# Fitting a nanobody to an RNA-binding domain

How does a protein grip a surface that is partly greasy and partly charged? Nonpolar side chains need a close fit, while charged ones need partners that repay the cost of shedding water. Our site, on the double-stranded RNA-binding domain (DRBM) of Ribonuclease 3 from Rhodobacter capsulatus, poses both problems.

Target sequence: DPKTALQEWAQARGLPPPRYETLGRDGPDHAPQFRIAVVLASGETEEAQAGSKRNAEQAAAKALLERLER

Starting nanobody (VHH): QVQLQESGGGLVQPGGSLRLSCAASGSISSFFFLGWYRQPPGKQREWVATITSSGETYYADSVKGRFAISRDNAKNTVYLQMNDLKPEDTAVYYCNALSVLRNSWGQGTQVTVSS

In silico complex, binder last:
Amino acid sequence: DPKTALQEWAQARGLPPPRYETLGRDGPDHAPQFRIAVVLASGETEEAQAGSKRNAEQAAAKALLERLER
Amino acid sequence: QVQLQESGGGLVQPGGSLRLSCAASGSISSFFFLGWYRQPPGKQREWVATITSSGETYYADSVKGRFAISRDNAKNTVYLQMNDLKPEDTAVYYCNALSVLRNSWGQGTQVTVSS
Repeated sequence: DPKTALQEWAQARGLPPPRYETLGRDGPDHAPQFRIAVVLASGETEEAQAGSKRNAEQAAAKALLERLER
Repeated sequence: QVQLQESGGGLVQPGGSLRLSCAASGSISSFFFLGWYRQPPGKQREWVATITSSGETYYADSVKGRFAISRDNAKNTVYLQMNDLKPEDTAVYYCNALSVLRNSWGQGTQVTVSS
């Protein structure tokens, strides 16, 4: 689970938990697209878009974690 | 964009204390993270401490128990109380205010710990 893994990454470094923010909602009501960003206190951020807030948060967390673990 | 200005740096002996201040040109209440970083001579900038919008505090292992971060939203100011200072704490200290859309840095204040 990418949100859990990102939280563990932050905790291991003494940082606060990541923060998620909805940037916007697009598309028709029956097929919405949510834009979500995640930010770490260390300054790294990523965003993603998906059909639900939860899926967008998971995608943003996954993208950020992949960048951090390179 | 909020402008940040640090103050309170200086020369201090090992074991001494300093209090840094970071004055913001506007409201700091909406930032997710307010923090302090430092750049020691010849090294990369490193995280020191963060206070969240809810008031929770977090510290790097190297300063835990010696430094305390705080904030005063009414004065738009963030503080770093530094106690039991050591030569390895010598650095330029930077204030940072961070949210999704804004990432603001101050210009830095020099702290030198030397006998």

Numbering runs sequentially along each chain and follows no antibody scheme. The site spans the target's G14–L15–P16–P17 loop, strands bearing R19, E21, A37 and V39, and a second loop at A41.

Every structure here is a computed model, and every binding outcome is a prediction. Each candidate swaps one or two binder residues in the best design so far, called the template, and is compared with it.

## Candidate 1: T52->S

Problem: What is the verdict on T52->S?

Solution: Strongly detrimental, by prediction. In the template, T52 of the binder's CDR2 loop rests against the target's P16. Serine keeps the hydroxyl but drops a methyl group, and the candidate finds no reliable binding position. That methyl may help seat the loop against the proline ring.

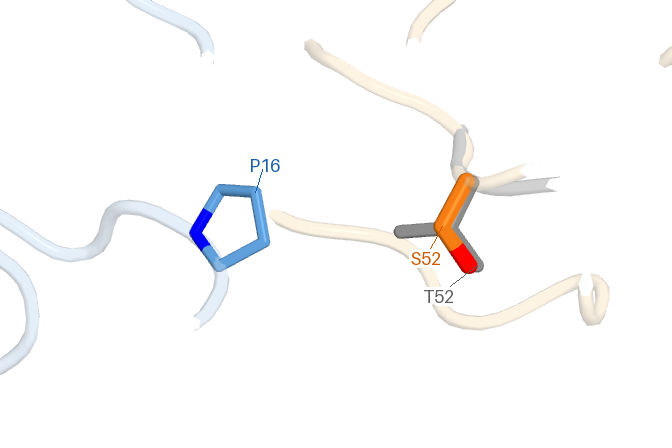
T52->S overlaid on the template's pose near P16, with the old side chain gray, the new one orange and target residues blue. Throughout, dashed lines are the polar contacts of just the one model drawn; the discussion ignores those that don't recur across predictions.

## Candidate 2: L98->W

Problem: What would you expect from L98->W?

Solution: Expect much weaker binding. L98, in CDR3, lies against the target's V39 and A41. With tryptophan there, the model cannot place the binder convincingly, perhaps because the large, rigid ring has too little room.

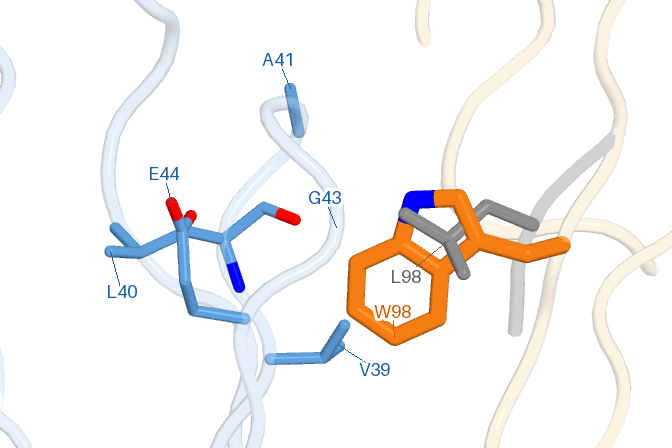
L98->W overlaid on the template's pose near the target's V39, L40 and A41.

## Candidate 3: F33->R and S53->L

Problem: Does binding get better or worse with F33->R and S53->L together?

Solution: Far worse, the model predicts. F33 in CDR1 touches the target's P16, R19, V39, L40 and A41, while S53 in CDR2 hydrogen-bonds to R19. One swap puts charge on a mostly nonpolar patch, and the other removes a hydrogen-bonding group. No dependable complex emerges, and either swap could be responsible.

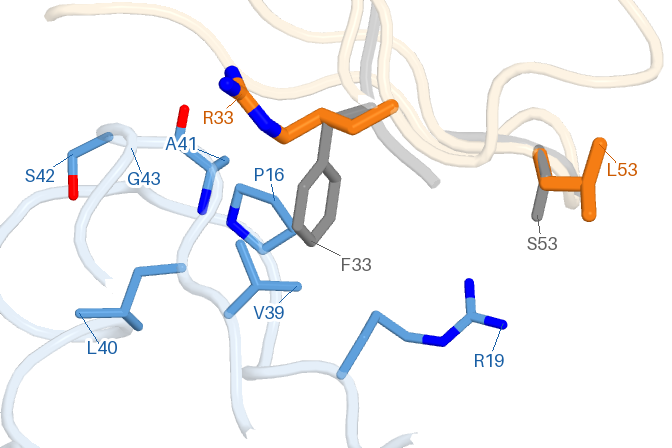
F33->R and S53->L overlaid on the template's pose near the target's P16, R19, V39 and A41.

## Candidate 4: S53->N

Problem: Is binding impaired by S53->N?

Solution: No, predicted binding is preserved. Asparagine hydrogen-bonds to the target's R19, as serine does, so one neutral partner seems about as good as the other. The template keeps S53.

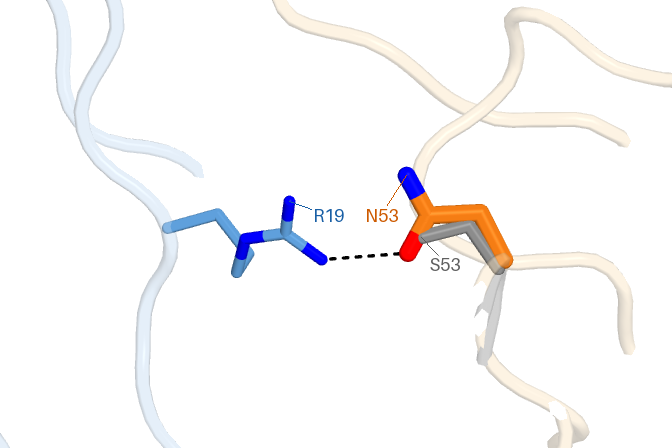
S53->N beside the target's R19.

## Candidate 5: S53->R

Problem: Is the S53->R candidate predicted to be the better binder?

Solution: No, it is predicted to be worse. The hydrogen bond to the target's R19 disappears, and R53 makes no lasting contact, plausibly because the two positive charges repel. A new contact between the binder's L98 and the target's G43 does not make up the loss.

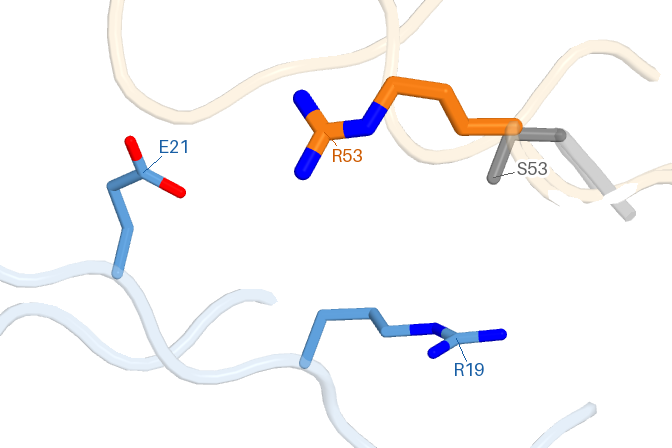
S53->R with the target's R19 and E21.

## Candidate 6: Y58->L

Problem: What is the verdict on Y58->L?

Solution: Very detrimental, in the model. Y58 of CDR2 lies against the target's L15 and P16, and with leucine the binder's placement becomes uncertain. Aromatic rings pair well with proline, so being hydrophobic may not be enough here.

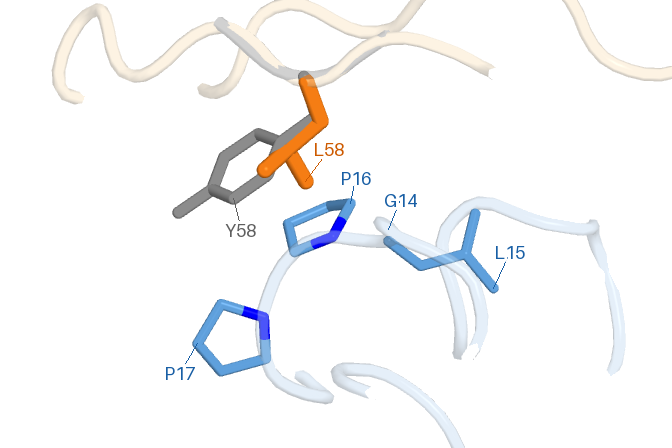
Y58->L overlaid on the template's pose near the target's L15, P16 and P17.

## Candidate 7: S53->D and L98->I

Problem: What would you expect from combining S53->D with L98->I?

Solution: Expect stronger binding. D53 turns the hydrogen bond with the target's R19 into a salt bridge. I98 keeps leucine's contact with the target's A41 but loses V39. The charge pair is an appealing explanation, though this comparison cannot separate the swaps. Both enter the template.

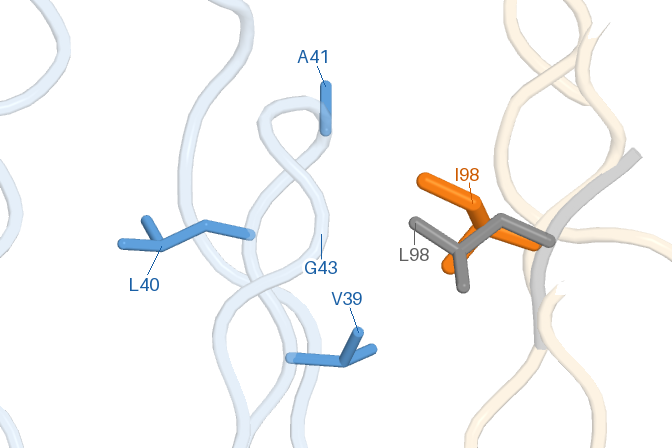
The L98->I swap with the target's V39, L40, A41 and G43.

## Candidate 8: L101->D

Problem: With L101->D, does the nanobody hold the target more tightly or more loosely?

Solution: Most likely neither, by prediction. L101 in CDR3 only grazes the target's L23, and aspartate makes no persistent contact. There seems to be little to lose at this edge of the interface. The template keeps L101.

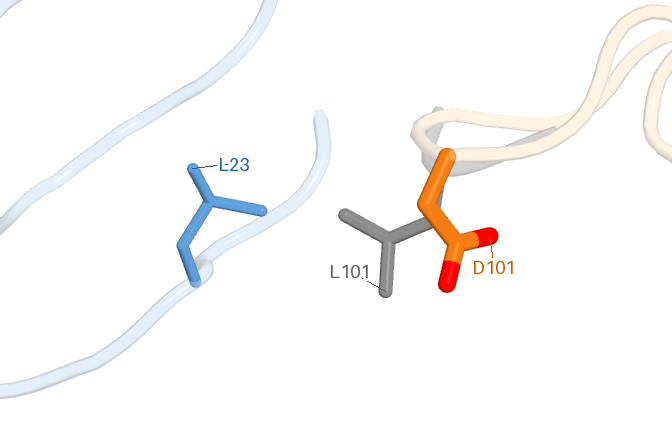
L101->D near the target's L23.

## Candidate 9: D53->T

Problem: Is binding impaired by D53->T?

Solution: Yes, the model says so. The salt bridge to the target's R19 dwindles to a faint touch, and the binder's T52 loses its contact with the target's P16. Since I98 stays put, this candidate supports a contribution from the aspartate itself.

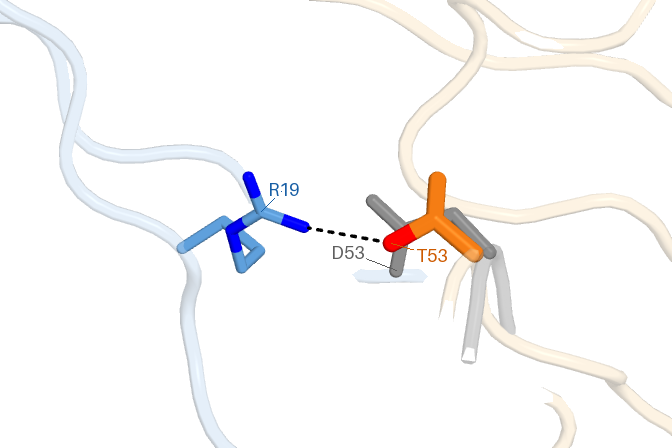
D53->T beside the target's R19.

## Candidate 10: Y58->I and N103->P

Problem: Is a candidate with Y58->I and N103->P predicted to bind better?

Solution: No, it is predicted to be far worse. In this template Y58 covers the target's L15, P16 and P17, while N103 in CDR3 just brushes the target's G43. The candidate has no trustworthy docked arrangement. Losing the ring echoes Y58->L, but proline also restricts the backbone, so the blame cannot be assigned.

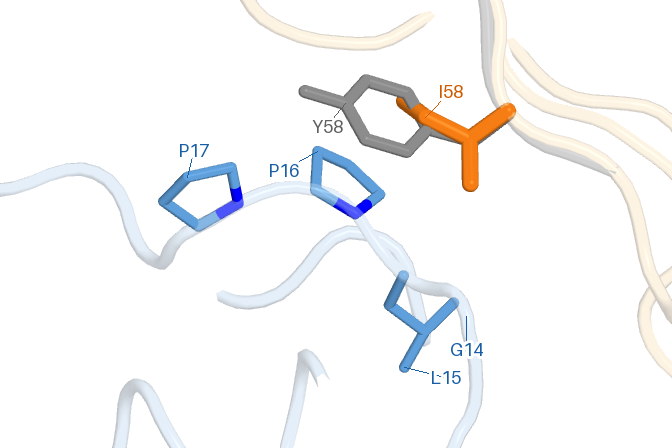
Y58->I overlaid on the template's pose near the target's L15, P16 and P17.

## Candidate 11: V100->N

Problem: What is the verdict on V100->N?

Solution: Detrimental, as modelled. V100 in CDR3 sits against the target's E21 and A37. Asparagine keeps touching E21 and adds a hydrogen bond to it, but gives up A37, while the binder's F32 loses the target's V39. The new bond apparently does not repay the lost nonpolar packing.

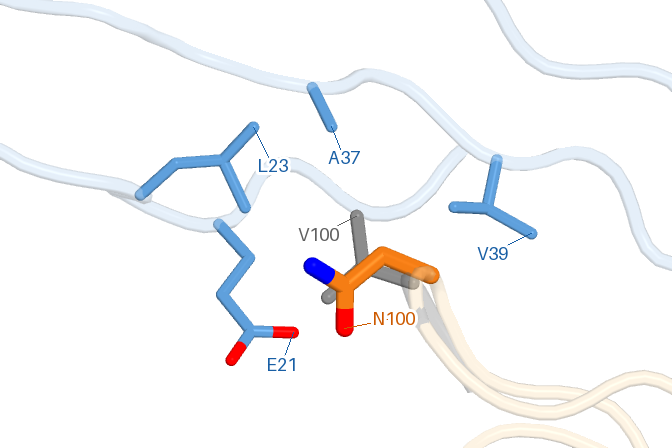
V100->N among the target's E21, L23, A37 and V39.

## Candidate 12: V100->L

Problem: What would you expect from V100->L?

Solution: Expect weaker binding. Leucine still touches the target's E21 but trades A37 for L23. Both replacements at this position lose A37, which suggests that valine's compact, branched shape matters as well as its greasiness.

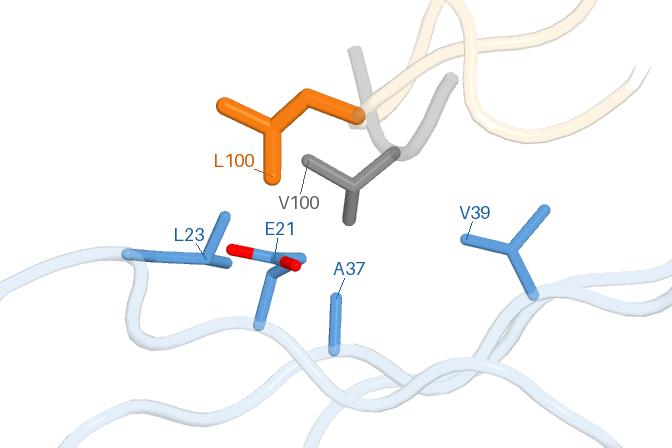
V100->L among the target's E21, L23, A37 and V39.

## Candidate 13: S99->T

Problem: Does binding get better or worse with S99->T?

Solution: Neither, as far as the model can tell. Serine and threonine at this CDR3 position both make only glancing contact with the target's V39. The binder's V100 picks up a contact with V39, without a clear benefit. The template keeps S99.

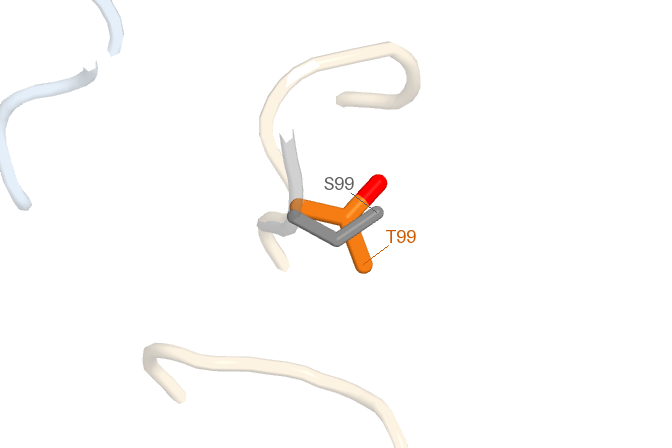
S99->T, with no target residue close enough to draw.

## Candidate 14: F32->I and D53->T

Problem: Is binding impaired by F32->I together with D53->T?

Solution: Yes, severely, according to the prediction. In CDR1, I32 touches the same target residues as F32: R19, E21 and V39. T53 loses the salt bridge and holds no stable contact, and the binder's T52 again lets go of the target's P16. The drop is larger than with D53->T alone, so isoleucine may add a cost that its contacts do not reveal.

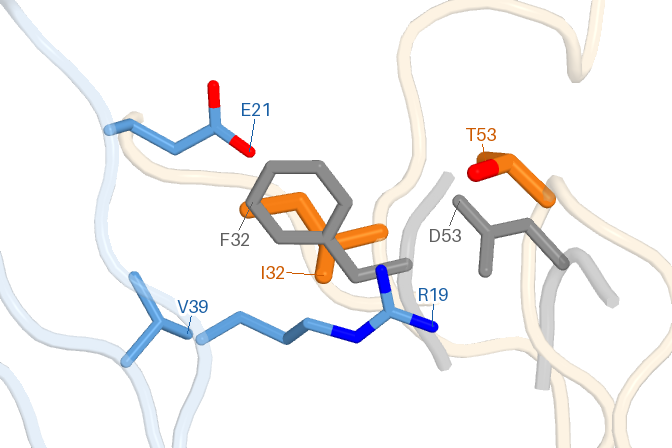
F32->I and D53->T with the target's R19, E21 and V39.

## Candidate 15: Y58->W

Problem: Is the Y58->W candidate predicted to be the better binder?

Solution: No, it is predicted to be worse. Tryptophan meets the target's L15, P16 and P17 just as tyrosine does, so the contacts do not explain the decline. It is milder than the collapse seen with leucine, hinting that an aromatic ring helps and that tyrosine's fits best.

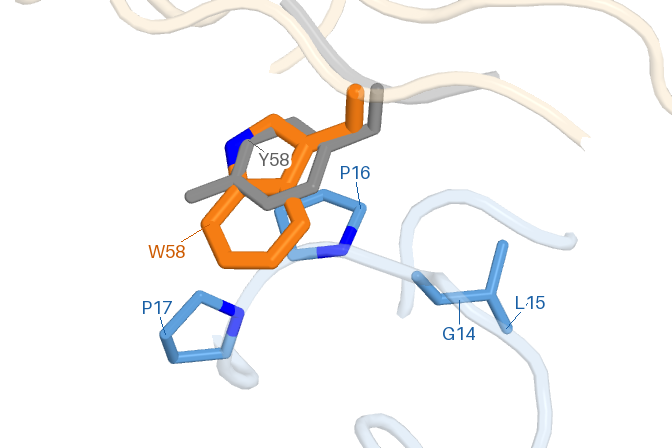
Y58->W against the target's L15, P16 and P17.

## Candidate 16: F32->H

Problem: What is the verdict on F32->H?

Solution: Beneficial, by prediction. F32 lies against the target's R19, E21 and V39. Histidine gives up V39 but stays on R19 and hydrogen-bonds to E21. Elsewhere, the binder's T52 gains a hydrogen bond to R19, and its V100 gains contact with V39. A flat, polar ring seems to suit this charged pair better than a purely nonpolar side chain. H32 joins the template.

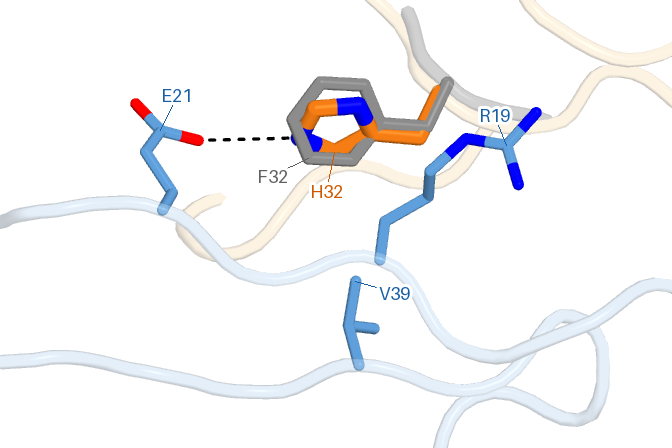
F32->H with the target's R19, E21 and V39.

## Candidate 17: S99->V

Problem: What would you expect from S99->V?

Solution: Expect much weaker binding. The light touch at this position shifts from the target's V39 to E21, and the binder's T52 loses its hydrogen bond to the target's R19. These changes hardly explain so large a drop. Threonine, shaped like valine, is tolerated in the previous template, so the hydroxyl may help support the loop.

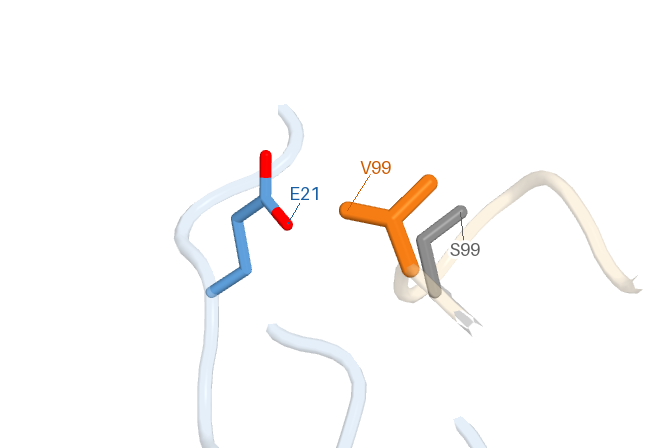
S99->V near the target's E21.

## Candidate 18: R102->E

Problem: Does binding to the target get worse or better with R102->E?

Solution: Better, the model predicts. Neither arginine nor glutamate at this CDR3 position keeps hold of the target, though the binder's D53 now packs against the target's R19 in addition to its salt bridge. Reversing the charge might alter the loop's shape or longer-range electrostatics, but direct contacts offer no explanation. E102 joins the template.

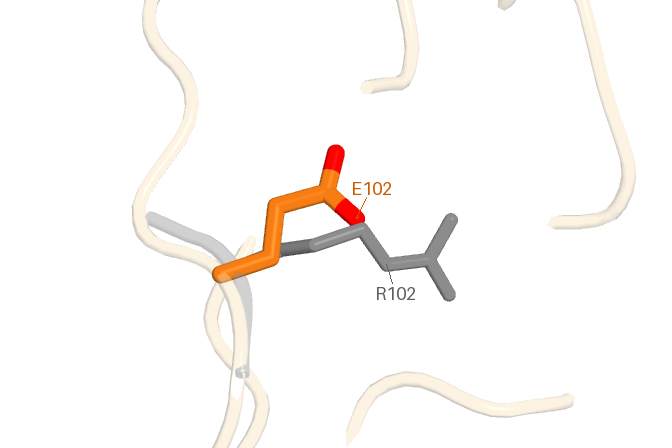
R102->E, with no target residue close enough to draw.

## What this target wants

The best design is candidate 18, which carries F32->H, S53->D, L98->I and R102->E. It is predicted to bind far better than the starting nanobody, and its interface is modelled with confidence.

Final sequence: QVQLQESGGGLVQPGGSLRLSCAASGSISSFHFLGWYRQPPGKQREWVATITDSGETYYADSVKGRFAISRDNAKNTVYLQMNDLKPEDTAVYYCNAISVLENSWGQGTQVTVSS

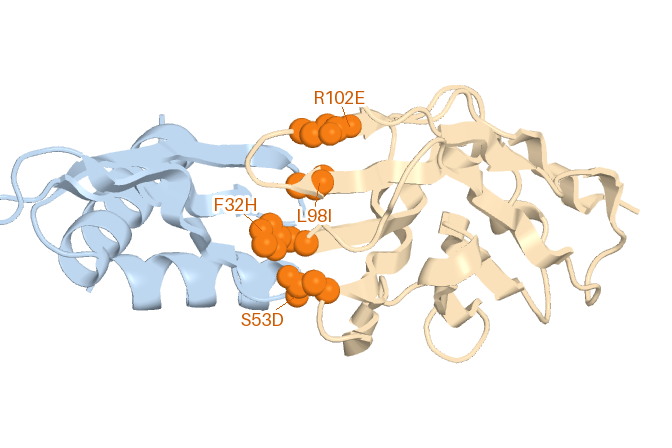
The whole final complex, with the target pale blue, the binder pale orange and the side chains that differ from the start as orange spheres.

At the target's R19 and E21, the predictions favor complementary polar groups. The binder's D53 forms a salt bridge with R19, its T52 adds a hydrogen bond, and its H32 rests on R19 while bonding to E21. Arginine and threonine at binder position 53 both fare poorly.

On the nonpolar surface, they favor a close fit. The binder's Y58, T50 and T52 gather around the target's P16, and V100 covers the target's A37 and V39. Binder position 98 accommodates leucine or isoleucine against the target's A41. The binder's F33 bridges both target loops, while framework W47 meets the target's G14 and L15, and framework Y37 hydrogen-bonds to the backbone of A41. Those three, like T50, are never swapped alone, so their importance is inferred from contacts.

At the margins, the predictions favor serine or threonine at binder position 99 and glutamate over arginine at 102. They argue against trimming T52 to serine, replacing Y58, putting tryptophan at 98 or valine at 99, and making V100 longer or polar.